Scientist: The target is a YCII-related domain-containing protein, with this sequence: MNKYLVIYHAPVSAVKAMASATDEEKAAAMQPWFAWKEEMGEHLLDMGSPLFGGLKLNDNGTAVASQKEVTGYSMIQAASYDQAKELLIGHPHLRNGACEIEVHEAISM

The starting nanobody, numbered sequentially along its chain, is: QVQLQESGGGLVQAGGSLRLSCAASGRTDIIVSIGWFRKAPGKEREFVAAIRFGLDKTYYADSVKGRFAFSRDNAKNTVYLQMNSLKPEDTAVYYCVANTYVVRRIAPEENFDYWGQGTQVTVSS

Colleague: All structures and binding outcomes here are computed predictions rather than measurements.

Scientist: What does V102R do? In the nanobody's CDR3, V102 rests against target A35 and W36 and makes a backbone-to-backbone hydrogen bond with target G90.

Colleague: The predicted effect is strongly negative, and the design cannot be placed reliably on the target. A long, charged arginine probably fits poorly against the nonpolar patch that the compact valine covers.

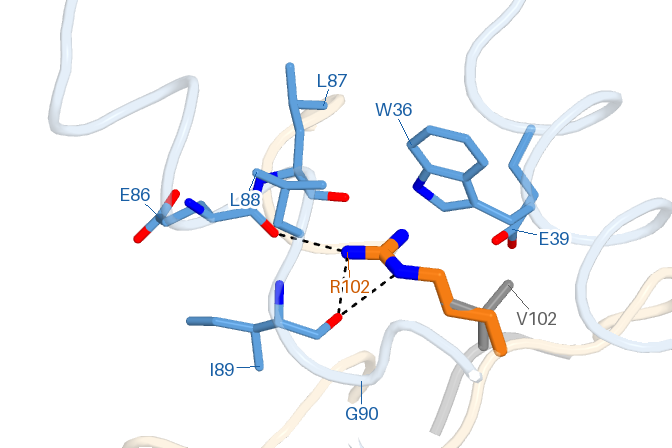
V102R near target W36, E39, I89 and G90, with the old side chain gray, the new one orange and target residues blue. Each close-up shows one of several predicted models, with close polar atoms joined by dashes; the discussion ignores those that don't recur across predictions.

Scientist: How about R52H+R104L? R52 in CDR2 lies against target E39, forms a salt bridge with it and hydrogen-bonds to the target's E86 backbone. R104 in CDR3 has a salt bridge with target E38.

Colleague: Together they have a large negative predicted effect, leaving no trustworthy binding geometry. Losing charge partners for the target's glutamates is a plausible cause, but this design cannot divide the blame between the swaps.

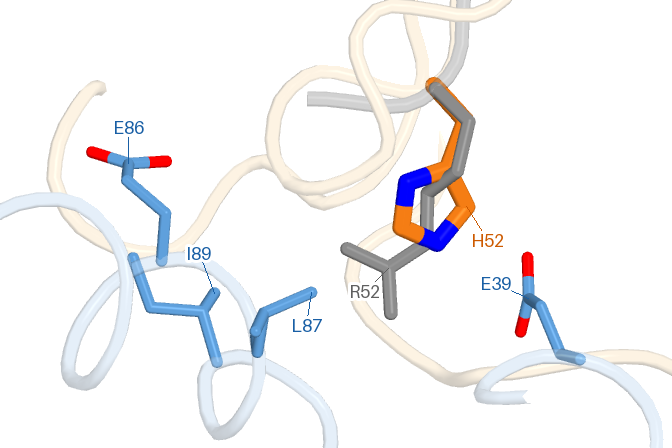
R52H beside target E39, E86, L87 and I89.

Scientist: And R52M alone, at the arginine that links target E39 and E86?

Colleague: Again the predicted effect is sharply negative, with no dependable pose. Methionine is long and flexible, but its side chain has neither a charge nor hydrogen-bond donors. That suggests the site needs arginine's polar tip.

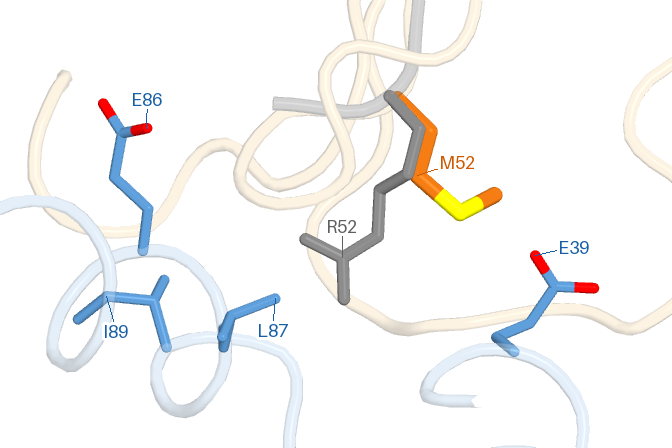
R52M beside target E39, E86, L87 and I89.

Scientist: What about V32E+V103K? V32 in CDR1 sits against target I89, while V103 in CDR3 only grazes target A35.

Colleague: The pair is strongly negative in the predictions, and the complex becomes uncertain. Glutamate may be a poor neighbor for the greasy I89, particularly with target E39 nearby, though the lysine could also be responsible.

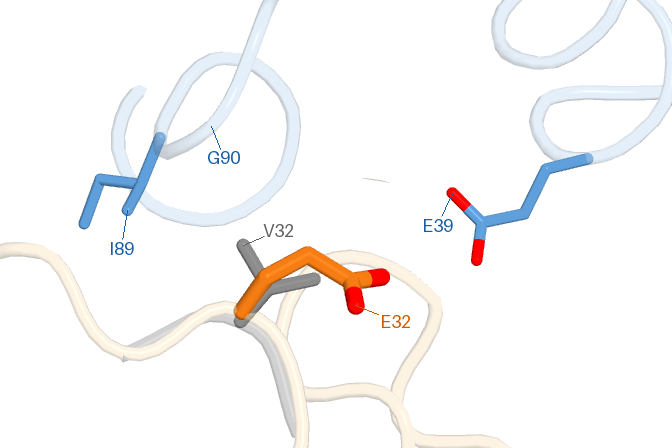
V32E laid onto the parent's pose, with target E39, I89 and G90.

Scientist: Take I30Y+G54V. I30 in CDR1 brushes target I89, and the backbone of G54 in CDR2 hydrogen-bonds to target Q83 and E86.

Colleague: A large negative effect is predicted, without a credible docked arrangement. Glycine lets a backbone approach closely, so a branched valine might obstruct those bonds. The tyrosine's share cannot be separated out.

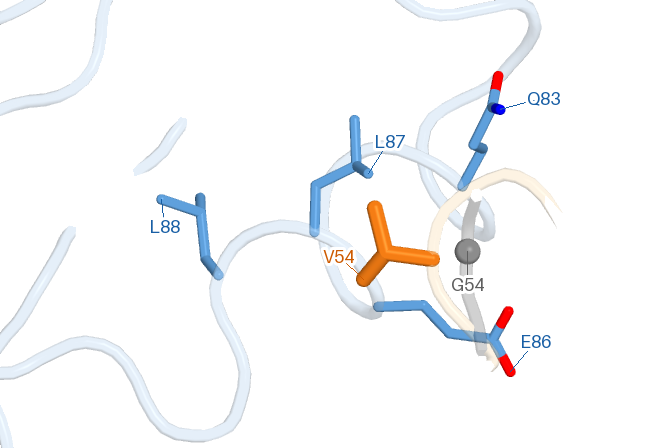
G54V laid onto the parent's pose, with target Q83, E86, L87 and L88.

Scientist: Does I34V matter? I34 in CDR1 has no lasting contact with the target.

Colleague: Its predicted effect is essentially neutral. Valine makes no lasting contact either, so trimming a methyl group here probably goes unnoticed at the interface. The parent sequence keeps I34.

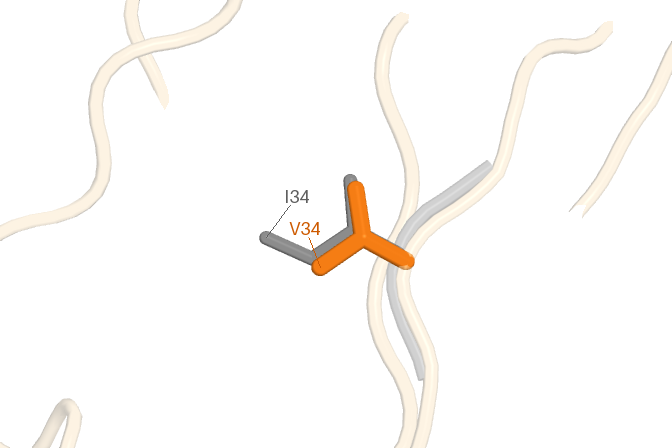
I34V, with no target residue close enough to be drawn.

Scientist: What happens with T100Y? This CDR3 threonine just skims target G90.

Colleague: The predicted effect is negative, and the nanobody's placement is no longer clear. A light contact need not mean spare room: the ring may crowd the target or reshape CDR3.

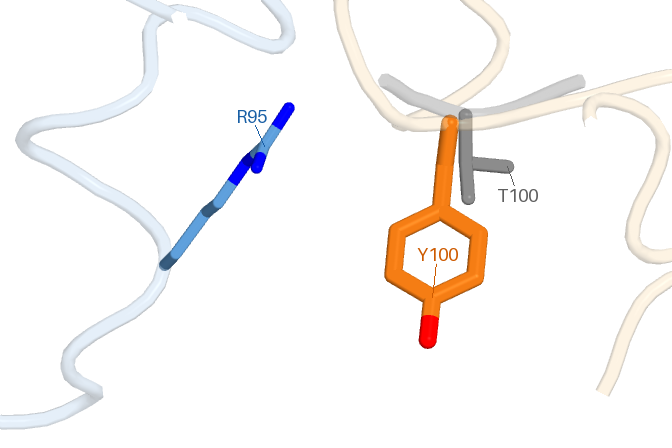
T100Y beside target R95.

Scientist: Could R52Y take over the arginine's bonds to target E39 and the E86 backbone?

Colleague: The predicted effect is heavily negative, with no convincing pose. Tyrosine can donate a hydrogen bond, but it is rigid and uncharged, so it probably cannot serve both partners.

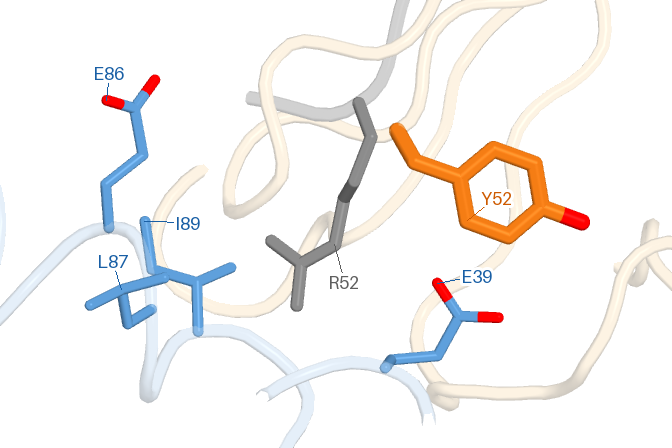
R52Y beside target E39, E86, L87 and I89.

Scientist: What about R104K, at the CDR3 salt bridge with target E38?

Colleague: The prediction is about unchanged. Lysine loses the bridge and only brushes target A35, which suggests that this ion pair contributes little, although the retained charge may still help. R104 stays in the parent sequence.

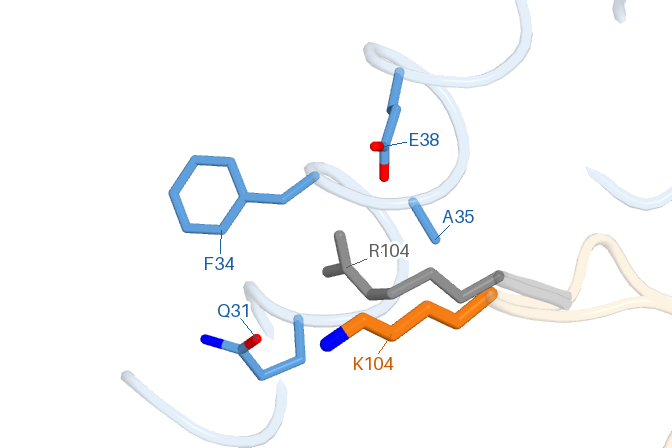
R104K near target Q31, F34, A35 and E38.

Scientist: And G54M by itself, where the backbone bonds to target Q83 and E86?

Colleague: That has a strongly negative predicted effect, and no reliable complex emerges. Both designs that replace this glycine fare badly, so the loop likely needs its small size or backbone freedom.

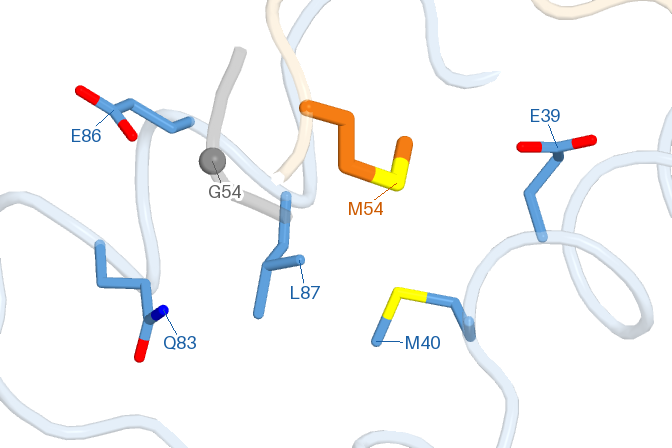
G54M near target E39, M40, Q83, E86 and L87.

Scientist: How does V32P+Y101R fare? V32 touches target I89, and Y101 in CDR3 leans on target R95.

Colleague: The predicted effect is positive, and both swaps enter the parent sequence. P32 keeps the I89 contact, and R101 lies against R95 despite their like charges. Nanobody R52 gains a hydrogen bond to the target's L87 backbone, while V102 trades contact with target A35 for G90. Proline may steady CDR1, and arginines can stack, but neither swap can be credited alone.

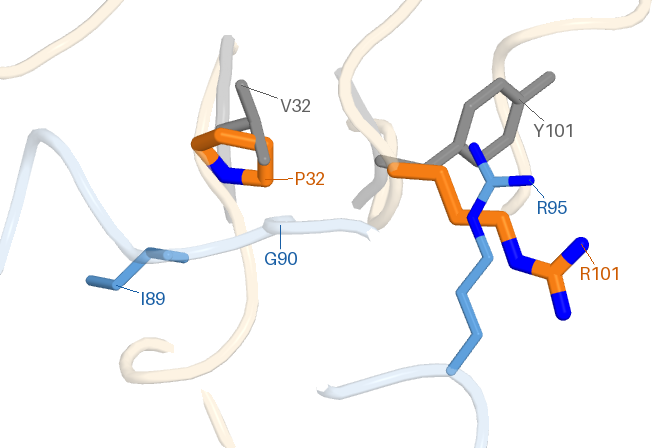
V32P+Y101R with target I89, G90 and R95.

Scientist: What does N99R do to that parent sequence? N99 in CDR3 makes no persistent target contact.

Colleague: It has a positive predicted effect and is carried forward. R99 forms a salt bridge with target E39, probably because it has the reach and charge that asparagine lacks. Nanobody P32 now also meets target G90. V102 returns to target A35, giving up its contact with G90 and its backbone hydrogen bonds to G90 and R95.

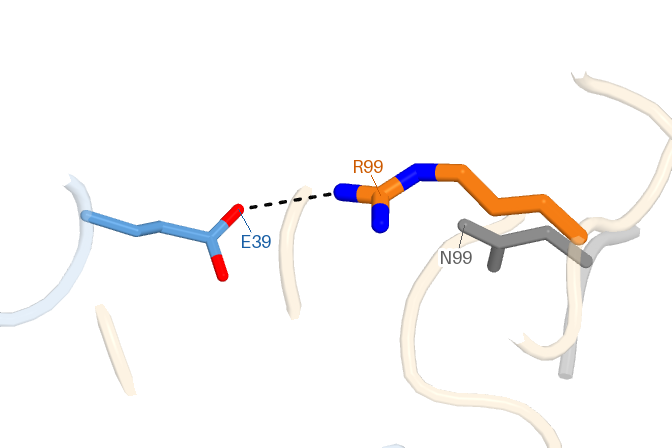
N99R beside target E39.

Scientist: Suppose R99Y replaces that partner of target E39?

Colleague: The predicted effect is negative, so R99 stays. Tyrosine hardly reaches E39, and although nanobody V102 recovers its backbone bond to target R95, that apparently does not compensate. Charge seems to matter more than bulk here.

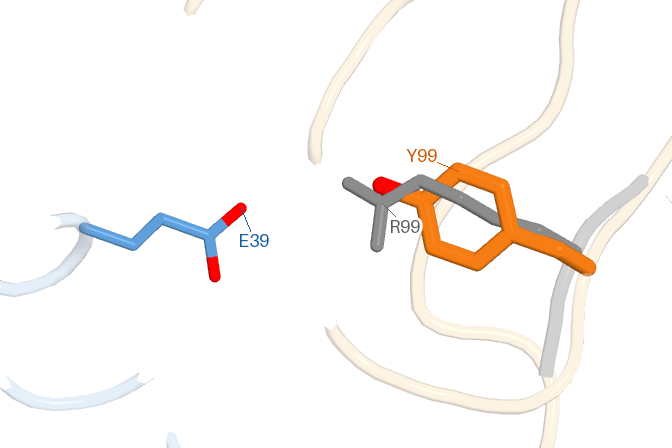
R99Y beside target E39.

Scientist: What about P32W? The nanobody's proline nestles against target I89 and G90.

Colleague: The effect is predicted to be very negative, and the pose becomes unreliable. Valine and proline both fit here, so tryptophan is probably too large for the space.

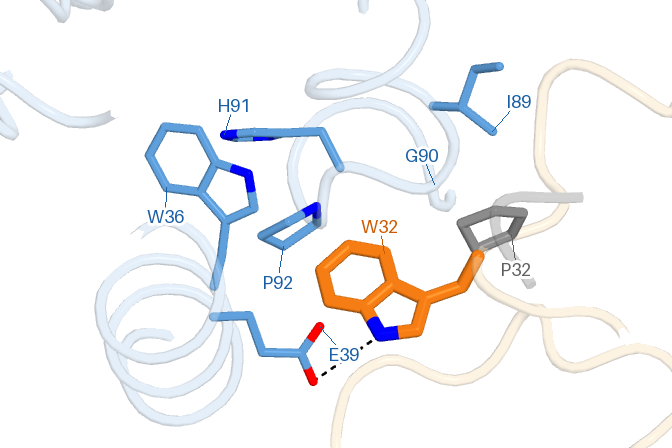
P32W near target W36, E39, I89, G90, H91 and P92.

Scientist: How about R52K? The arginine now bridges to target E39 and hydrogen-bonds to the target backbone at E86 and L87.

Colleague: A large negative effect is predicted. Lysine still touches E39 but loses the salt bridge and backbone bonds, and nanobody P32 leaves target G90. New contacts, from nanobody K76 to target E86 and from V102 to target E39, do not make up for it. With histidine, methionine and tyrosine designs also faring badly, the site seems to need arginine's broad guanidinium group, which combines charge with several hydrogen-bond donors.

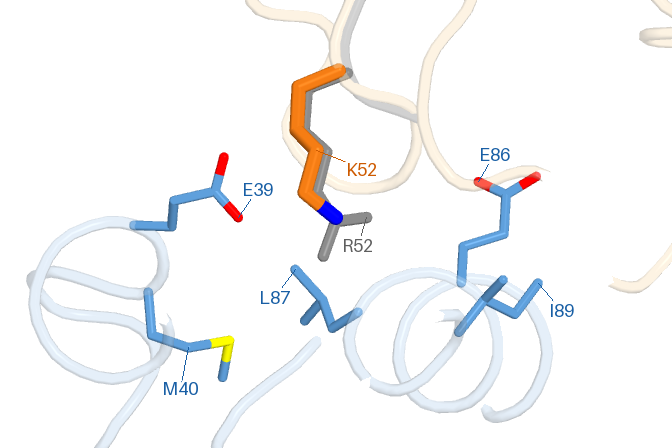
R52K beside target E39, M40, E86, L87 and I89.

Scientist: And F53L? This CDR2 phenylalanine only glances off target E86.

Colleague: The predicted effect is strongly negative. Leucine touches E86 just as lightly, so the contacts do not explain it. The ring might support the loop between R52 and G54, but that is a guess.

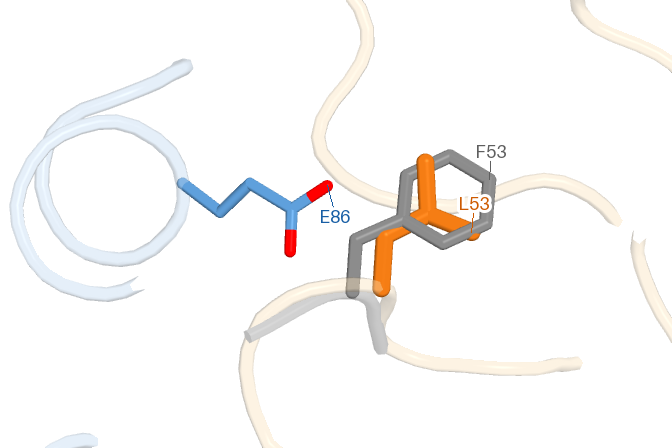
F53L beside target E86.

Scientist: What does V102P do, with the valine resting on target A35 and W36?

Colleague: Here the predicted effect is positive, and the swap is kept. Proline holds those contacts and adds target P92. Nanobody R52 gains contact with target L87 and a hydrogen bond to the I89 backbone, while R104 settles against target E38. Unlike arginine, proline is compact and nonpolar, which likely suits this patch, and it may also stiffen CDR3.

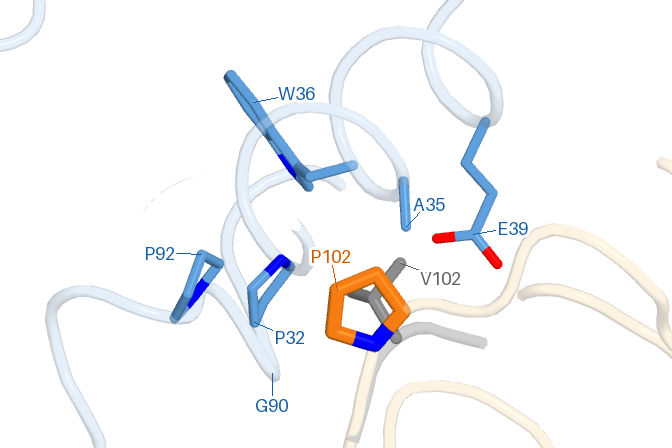
V102P near target P32, A35, W36, E39, G90 and P92.

Scientist: Which design is best overall?

Colleague: The one carrying V32P+N99R+Y101R+V102P. Its predicted effect relative to the start is strongly positive, though confidence in the modelled interface is only moderate. Its sequence is: QVQLQESGGGLVQAGGSLRLSCAASGRTDIIPSIGWFRKAPGKEREFVAAIRFGLDKTYYADSVKGRFAFSRDNAKNTVYLQMNSLKPEDTAVYYCVARTRPVRRIAPEENFDYWGQGTQVTVSS

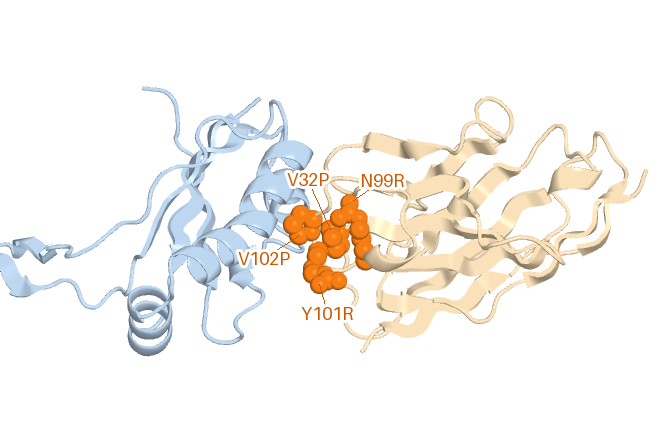
The final complex, with the target pale blue, the nanobody pale orange and the side chains that differ from the start as orange spheres.

Scientist: So what does this target want from a binder?

Colleague: The predictions favor arginines at nanobody positions 52 and 99, both pairing with target E39 on a helix. R52 also bonds to the target backbone at E86, L87 and I89, and even lysine cannot stand in for it. They favor keeping F53 and G54, with the glycine's backbone close to target Q83 and E86.

Compact nonpolar residues are preferred at nanobody 32, against the target loop at I89 and G90, and at 102, against target A35, W36 and P92. The best design has proline at both, though its benefit is isolated only at 102.

Other modelled contacts have less evidence behind them. Nanobody L55 lies against target M40, H43 and L87, framework R72 pairs with target E86, and T100 and R101 meet target R95. R104 reaches target Q31, A35 and E38, although lysine does about as well there in the starting design.

The predictions argue against bulky side chains at nanobody 32, 54 and 100, a long charged one at 102, and giving up the arginine at 52 or 99. Lightly touching positions such as 53 also deserve caution, since they can matter more than their contacts suggest.